The starting design is an antibody Fv directed at a DUF3757 domain-containing protein from Pseudomonas. All structures and outcomes here are computed predictions, and none comes from an experiment.

Target sequence: MVKRSICLLVVMICGVMHASAKQGCPYASSVQLKEGRFQARDGQLLWQGPKVTQLDFVSGFVGALFIPTQGQARENGYVEKCIYRTNGDQVIALRYGGSEEVDSVSLTSSLHWRLAKDPFGQDIYICDDSQPDNCSFTIDRSKH

Starting design: VH: QITLKESGPTLVKPTQTLTLTCTFSGFSKTVKRYAISWIRQPPGKALEWLASITWNGKELYNPSLKSRLTVTKDTSKNQVVLTMTNMDPVDTATYYCARLEDYYFFYWGQGTLVTVSS VL: DIQMTQSPSSLSTSVGDRVTITCRASQDIFMFLAWYQQKPGKAPKLLIYDINKLNSGVASRFSGSGSGTDFTFTISSLQPEDVATYFCQQFLGTPITFGQGTKLEIK

Modelled complex:
């Protein structure tokens, strides 16, 4: 009947809305230890860490690392890791990308993302802040 | 089972060019970004990074030594070659090749002592 | 260049003692710090990376802490096999730089 036309309109509107909505790394309080891994879910996006052998919990956010796809661009890169400290005083990293598609990430805060070089000579941006909201970015999800 | 081994001359005269070869094997298939690096250590002194060559062929050099250094790779032989020109007695050191993974040197060769003297 | 200043330059203590070695970076290096152990005539061995993460096979008596510019390496109970020189290293700036080392001996 008419529902197919409504779905097309909704997809276009929702796509624009969802593409602009992402704010940053998961809050420390949303990170859970499940089946030996620290993880946090943000909608369809799963942030996941390596397996650990001891019971522990995340006590705070430490910062994040962004890698540009090209040069020093703040657009169309990826967040390589979100970094947390645990109550057991371990540093752990969460990475997104449970799906195979390439997400495009753009930095939205200029004050907290500083330019640096990694050991491979790649330009990177580091956000070193205890508040994930200060390490802000948007994720542009590709249609599959 | 990644291994690295340095080879080349152990004695070089001042002004000569040093050529060292790093032969490596046992690549991890799960690591996509890595570099083979050259690091030296004068007797009793700190380690000094010299050069790196990345998985995609990018060459990186210590700025203080850049005019004297060349690093190349031969993927068919699993080798990385360091060339250092105009050797001087102060360049006497143990030369290591090492593999940089995830920003850190997880794997080192045994090192080769190069003595520069007349 | 980012200078890594390591202290003390040498340390002599007894088996079972707690050992503390410090490393200061001339600039903020975030979390990009590693600690290496080097025994005489051997290549360095990576003990700790990302400030406090133990490499595979490294004993739990080794630990690291710190952030930004000030970092600490600790051996909780010194063992005879821990006699070595210990180095910190930064990975954020070019060139990659190392501390001068701390030679650890047993009385």
């Amino acid at each position: 009947m008419v529902k197919r036309s409504i779905c097309l309109l909704v997809v276009m509107i929702c796509g624009v809305m969802h593409a602009s909505a992402k704010q940053g790394c998961p809050y420390a309080s949303s990170v859970q230890l499940k089946e030996g891994r620290f993880q946090a879910r943000d909608g369809q996006l799963l942030w996941q860490g390596p397996k650990v052998t001891q019971l522990d919990f995340v006590s705070g956010f430490v910062g994040a690392l962004f890698i540009p796809t090209q040069g020093q661009a703040r657009e169309n890169g990826y967040v390589e890791k979100c970094i947390y400290r645990t109550n057991g005083d371990q540093v752990i990293a969460l990475r997104y990308g449970g799906s195979e598609e390439v997400d495009s990430v753009s930095l939205t805060s200029s004050l907290h993302w500083r330019l640096a070089k990694d050991p491979f000579g790649q330009d990177i941006y580091i956000c070193d802040d205890s508040q994930p909201d200060n390490c802000s970015f948007t994720i542009d999800r590709s249609k599959h | 089972q990644i291994t690295l081994k340095e080879s080349g001359p152990t004695l070089v005269k001042p002004t000569q060019t040093l050529t060292l070869t790093c032969t490596f094997s046992g690549f991890s298939k799960t690591v996509k970004r890595y570099a083979i690096s050259w690091i030296r250590q004068p007797p009793g002194k700190a380690l000094e990074w010299l050069a790196s060559i990345t998985w995609n062929g990018k060459e990186l050099y210590n700025p203080s030594l850049k005019s004297r250094l060349t690093v190349t790779k031969d993927t068919s032989k699993n080798q990385v070659v360091l060339t250092m020109t105009n050797m001087d007695p102060v360049d006497t050191a143990t030369y290591y090749c090492a593999r940089l993974e995830d920003y850190y040197f997880f794997y080192w060769g045994q090192g080769t002592l190069v003595t520069v003297s007349s | 260049d980012i200078q890594m200043t390591q202290s003390p330059s040498s340390l002599s203590t007894s088996v079972g003692d707690r050992v503390t070695i410090t490393c200061r970076a001339s600039q903020d290096i975030f979390m990009f710090l590693a600690w290496y152990q080097q025994k005489p005539g051997k290549a360095p061995k990576l003990l700790i990376y990302d400030i406090n993460k133990l490499n595979s096979g490294v004993a739990s008596r080794f630990s690291g802490s710190g952030s930004g510019t000030d970092f600490t390496f600790t051996i909780s109970s010194l063992q005879p096999e821990d006699v070595a020189t210990y180095f910190c290293q930064q990975f954020l700036g070019t060139p990659i730089t190392f501390g001068q080392g701390t030679k650890l001996e047993i009385k």

Residues are numbered sequentially along each chain, not by an antibody scheme.

The heavy chain gathers around a target loop carrying Pro119 and Phe120. Heavy-chain Arg33, Ala35, Thr54, Trp55, Leu60, Leu100 and Tyr103 all touch Phe120, and Arg33 also forms a salt bridge with target Asp118. The light chain covers neighboring strands, where its Phe30, Met31, Phe32 and Leu92 meet a hydrophobic surface that includes target Val62, Leu65, Ile83, Val91 and Ile126.

Each variant is built on and compared with the reference, the best design so far, beginning with this one.

## Variant 1: heavy-chain 34, light-chain 52

Heavy-chain Tyr34 to Leu is paired with light-chain Asn52 to Leu. The tyrosine only grazes target Phe120, while the asparagine hydrogen-bonds to the target backbone at Asp89 and Val91.

The pair is predicted to be tolerated, scoring about level with the reference, which stays. Leu34 remains marginal, and Leu52 rests against target Gln90 and Val91. Nonpolar contact may offset the lost hydrogen bonds.

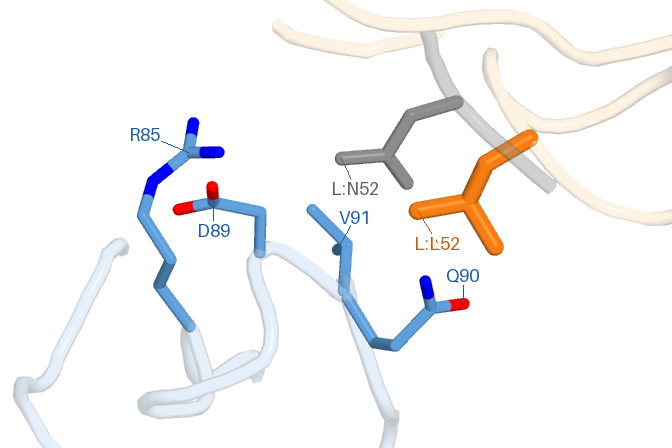
Light-chain Asn52 (gray) to Leu (orange), with target Arg85, Asp89, Gln90 and Val91 in blue. Here and below, any dashes link polar atoms that lie close in one sampled model; the description keeps to bonds found in a majority of the models.

## Variant 2: light-chain 30

Light-chain Phe30 to Tyr adds a hydroxyl to a ring touching target Val62, Gly63, Ile83, Ile126 and Asp128.

The variant scores below the reference. Tyr30 hydrogen-bonds to target Arg114 and Asp128 but leaves Val62, Gly63 and Ile83, and light-chain Leu92 loses its packing. Satisfying the hydroxyl seems to cost hydrophobic contact.

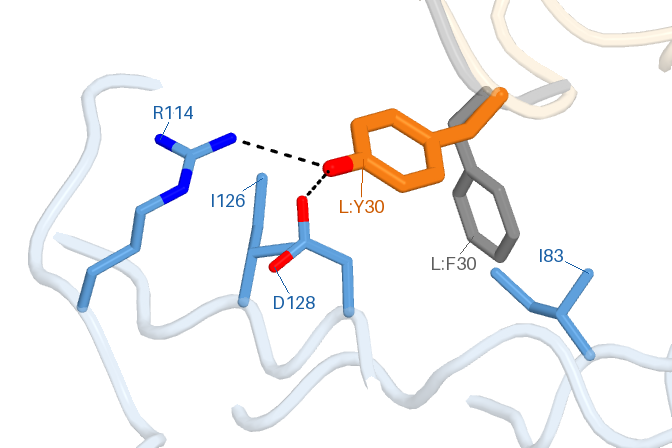
Light-chain Phe30 to Tyr near target Arg114 and Asp128, with the old binder superimposed on the new pose.

## Variant 3: light-chain 30

Light-chain Phe30 to Leu puts a smaller hydrophobic residue on the same patch around target Ile83.

The calculation favors it, and it becomes the reference. Leu30 keeps target Ile83, Ile126 and Asp128, while light-chain Ile51 gains contact with target Val91. A compact side chain may let the light chain settle more comfortably.

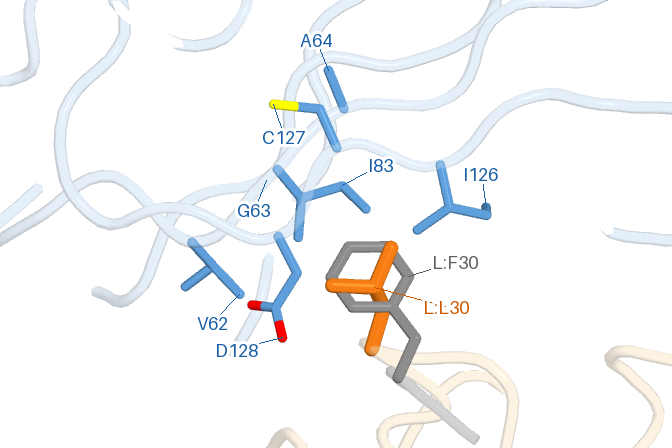
Light-chain Phe30 to Leu among target Val62, Ile83, Ile126 and Asp128.

## Variant 4: heavy-chain 33 and 103

Heavy-chain Arg33 to Tyr accompanies heavy-chain Tyr103 to Arg. Arg33 pairs with target Asp118, and Tyr103 lies against target Asp118, Pro119 and Phe120.

This variant is far inferior by the score. Both new side chains make only glancing contacts. Loosening two holds on one loop probably explains the drop, though their shares cannot be separated.

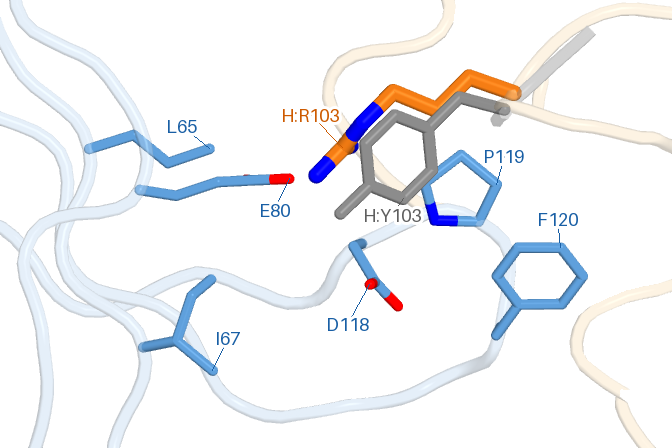
Heavy-chain Tyr103 to Arg near target Glu80, Asp118 and Pro119.

## Variant 5: heavy-chain 33 and 60

Heavy-chain Arg33 to Phe replaces the partner of target Asp118, and heavy-chain Leu60 to Tyr enlarges a residue touching target Phe120 and Gly121.

The combination is predicted to be severely damaging. No reliable pose emerges, so contacts cannot tell us why.

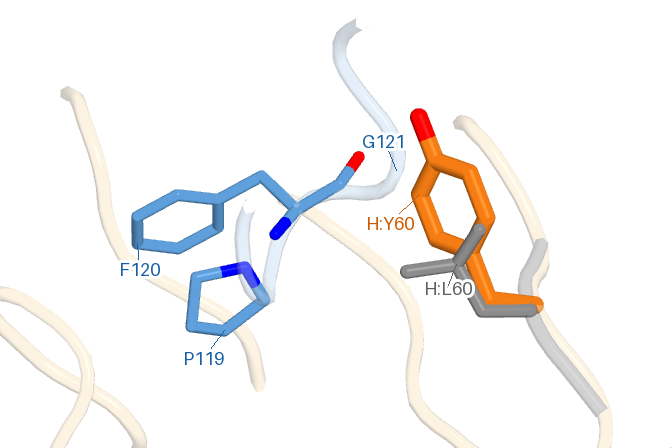
Heavy-chain Leu60 to Tyr near target Phe120 and Gly121, with the variant placed on the reference pose.

## Variant 6: heavy-chain 54, light-chain 32

Heavy-chain Thr54 to Leu comes with light-chain Phe32 to Met. The threonine touches target Phe120, and the phenylalanine lies on target Leu65 and Lys81.

The calculation strongly disfavors the pair and cannot place the antibody with confidence. Either substitution, or both, could be responsible.

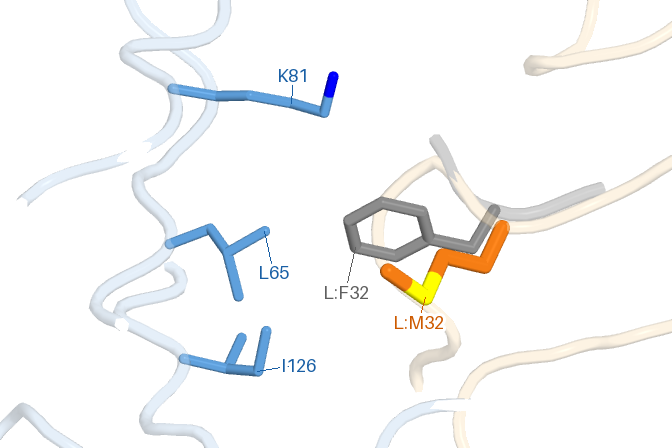
Light-chain Phe32 to Met near target Leu65 and Lys81, with the variant placed on the reference pose.

## Variant 7: light-chain 93

Light-chain Gly93 to Ser adds a small polar side chain where the backbone hydrogen-bonds to that of target Lys117.

The result is inferior by the score. The bond disappears, and Ser93 only brushes target Lys117 and Asp118. A new contact between light-chain Thr94 and target Pro119 apparently does not compensate.

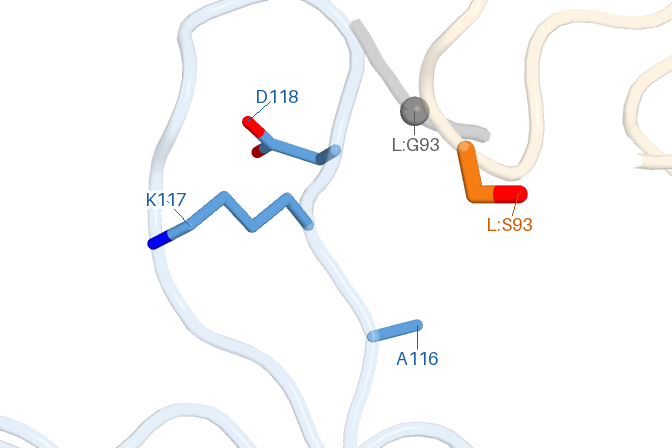
Light-chain Gly93 to Ser beside target Ala116, Lys117 and Asp118.

## Variant 8: heavy-chain 100, light-chain 52

Heavy-chain Leu100 to Gln is combined with light-chain Asn52 to Met. Leu100 sits against target Pro119 and Phe120, and Asn52 against target Gln90.

The variant scores far below the reference. The pose shifts, with Gln100 keeping only Phe120 and Met52 reaching target Pro50 and Ile92. A polar amide may suit the hydrophobic loop poorly, but its effect is not isolated.

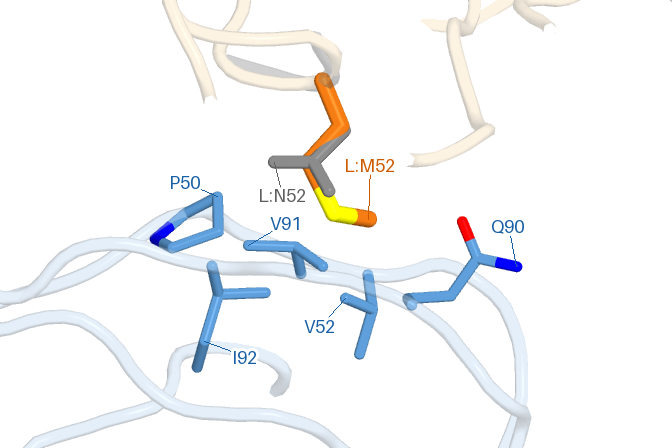
Light-chain Asn52 to Met near target Pro50, Gln90 and Ile92, with the old binder superimposed on the new pose.

## Variant 9: light-chain 51

Light-chain Ile51 to Tyr exchanges a branched residue resting on target Val91 for an aromatic one.

It is heavily disfavored by the calculation. Tyr51 still touches Val91 and even hydrogen-bonds to its backbone, so the contacts do not explain the loss. The ring may be too bulky.

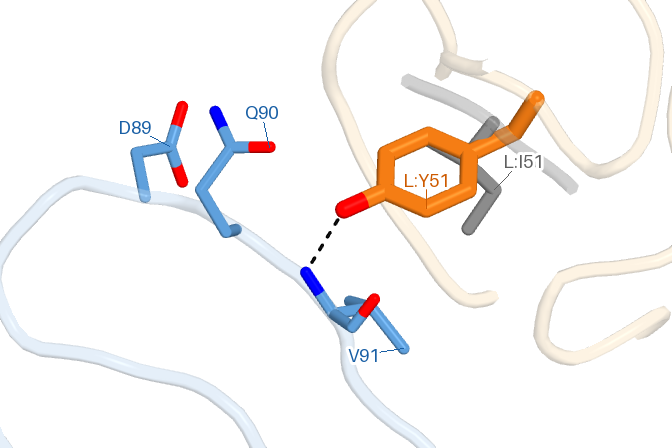
Light-chain Ile51 to Tyr beside target Asp89, Gln90 and Val91.

## Variant 10: light-chain 93

Light-chain Gly93 to Val puts a branched, nonpolar residue in place of the glycine bonded to target Lys117.

The variant is superior by the score and becomes the reference. Val93 itself makes only light contact, but neighboring Thr94 takes over the backbone bond to Lys117, and light-chain Phe32 gains target Ile83. Valine may shape the loop in a way serine does not. The gain comes even though heavy-chain Arg33 loses its salt bridge.

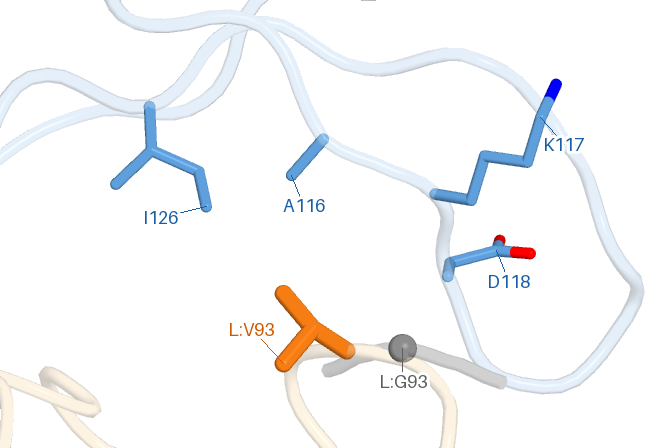
Light-chain Gly93 to Val near target Ala116, Lys117 and Ile126.

## Variant 11: heavy-chain 33 and 35

Heavy-chain Arg33 to Trp and Ala35 to Trp alter two residues that touch target Phe120.

Together they score far below the reference and yield no dependable pose. Two indole rings might crowd out Phe120, although that is conjecture.

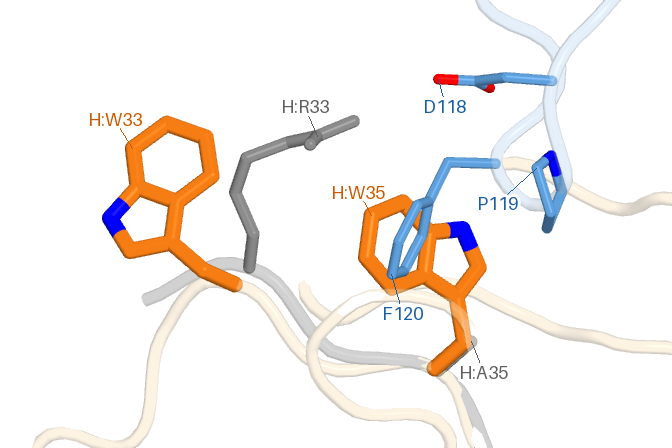
Heavy-chain Arg33 to Trp and Ala35 to Trp around target Phe120, with the variant placed on the reference pose.

## Variant 12: light-chain 32

Light-chain Phe32 to Ile changes the residue spanning target Leu65, Lys81 and Ile83.

The substitution is predicted to be very damaging. Ile32 finds no lasting contact, light-chain Met31 loses target Ile83, and heavy-chain Tyr103 loses target Asp118. The ring's reach probably helps seat both chains.

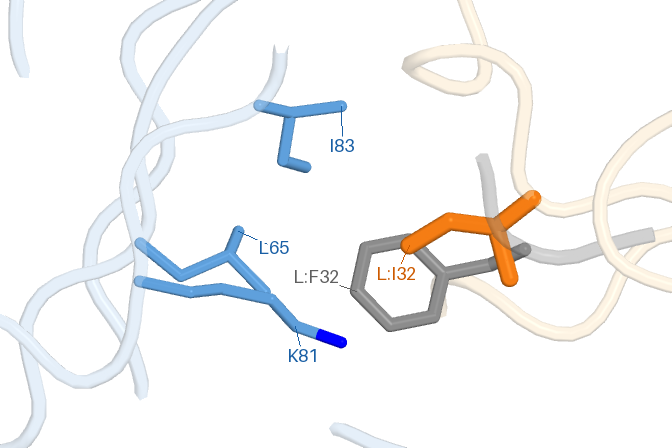
Light-chain Phe32 to Ile with target Leu65, Lys81 and Ile83.

## Variant 13: light-chain 91

Light-chain Phe91 to Ile makes the same exchange at a ring that now only skims target Pro119.

The score is essentially unchanged, and the reference keeps Phe91. Ile91 packs against Pro119, while light-chain Phe32 loses target Ile83. Small gains and losses seem to cancel.

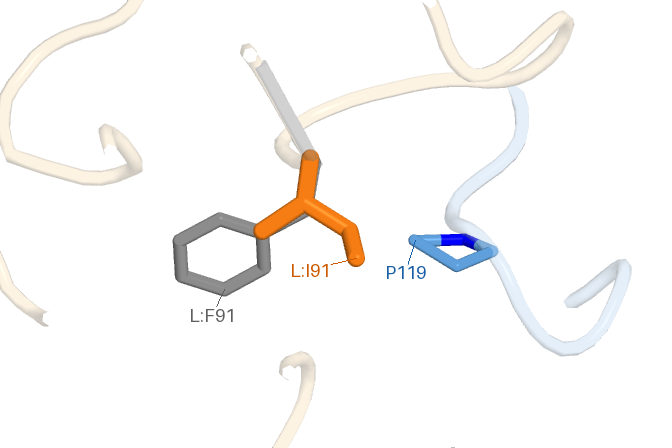
Light-chain Phe91 to Ile beside target Pro119.

## Variant 14: light-chain 51

Light-chain Ile51 to Arg brings a positive charge to the contact with target Val91.

By the score, this variant is greatly inferior. Arg51 retains Val91 and gains a salt bridge and a backbone hydrogen bond with target Asp89, while light-chain Phe32 loses target Lys81. As with tyrosine, extra bulk may cost more than new bonds repay.

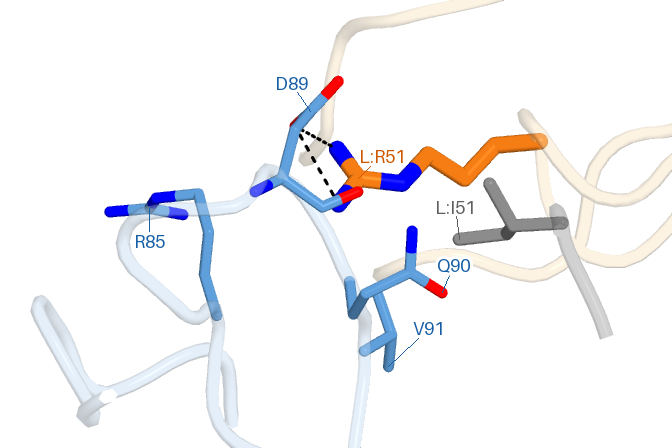
Light-chain Ile51 to Arg near target Arg85, Asp89 and Val91.

## Variant 15: heavy-chain 103, light-chain 51

Heavy-chain Tyr103 to Arg is joined by light-chain Ile51 to Thr. Tyr103 hydrogen-bonds to target Asp118 and touches Pro119 and Phe120, while Ile51 rests on target Val91.

The pair is predicted to be advantageous, and both substitutions enter the reference. Arg103 leaves the loop for a salt bridge with target Glu80. Thr51 keeps Val91, and light-chain framework residues Ser65 and Ser67 reach target Asp89 and Val62. The charge pair and a closer approach may both help, but neither substitution can be credited alone. The same arginine forms no salt bridge in variant 4, so context appears to matter.

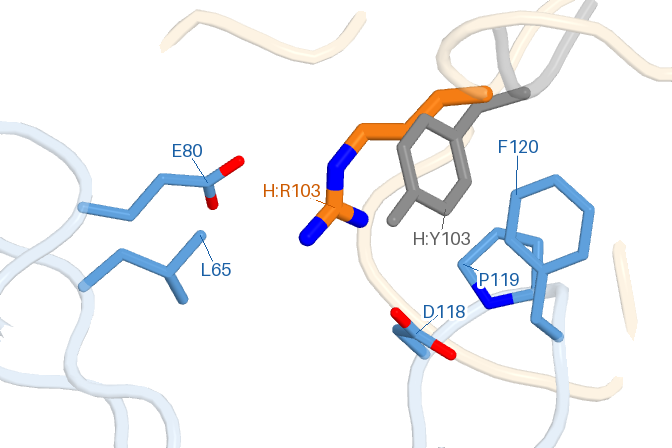
Heavy-chain Tyr103 to Arg with target Leu65, Glu80, Asp118 and Phe120.

## What the target asks of a binder

Variant 15 is the best design overall and scores far above the start. It carries heavy-chain Tyr103 to Arg and light-chain Phe30 to Leu, Ile51 to Thr and Gly93 to Val.

Final design: VH: QITLKESGPTLVKPTQTLTLTCTFSGFSKTVKRYAISWIRQPPGKALEWLASITWNGKELYNPSLKSRLTVTKDTSKNQVVLTMTNMDPVDTATYYCARLEDRYFFYWGQGTLVTVSS VL: DIQMTQSPSSLSTSVGDRVTITCRASQDILMFLAWYQQKPGKAPKLLIYDTNKLNSGVASRFSGSGSGTDFTFTISSLQPEDVATYFCQQFLVTPITFGQGTKLEIK

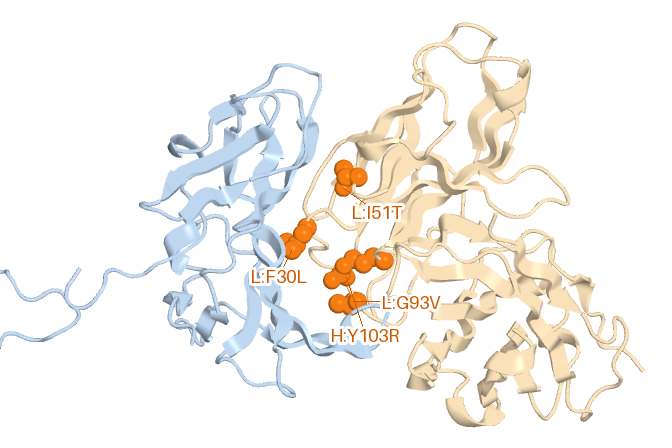
The final complex, with the target pale blue, the binder pale orange and side chains that differ from the start as orange spheres.

The predictions favor two largely hydrophobic contacts. Heavy-chain Arg33, Ala35, Leu60 and Leu100 surround target Phe120. On the strands, light-chain Leu30, Met31 and Phe32 converge on target Ile83, with leucine preferred over an aromatic ring at 30 and phenylalanine strongly preferred over isoleucine at 32.

Around these contacts, the calculation favors a compact residue at light-chain 51 and valine at light-chain 93, with adjacent Thr94 bonded to the backbone of target Lys117. The best design also offers target Glu80 a positive charge from heavy-chain 103.

The predictions argue against tyrosine at light-chain 30, serine at light-chain 93 and large residues at light-chain 51. Aromatic or polar replacements around target Phe120 also look risky, though that evidence comes only from paired substitutions. An added hydrogen bond or salt bridge does not by itself improve predicted binding.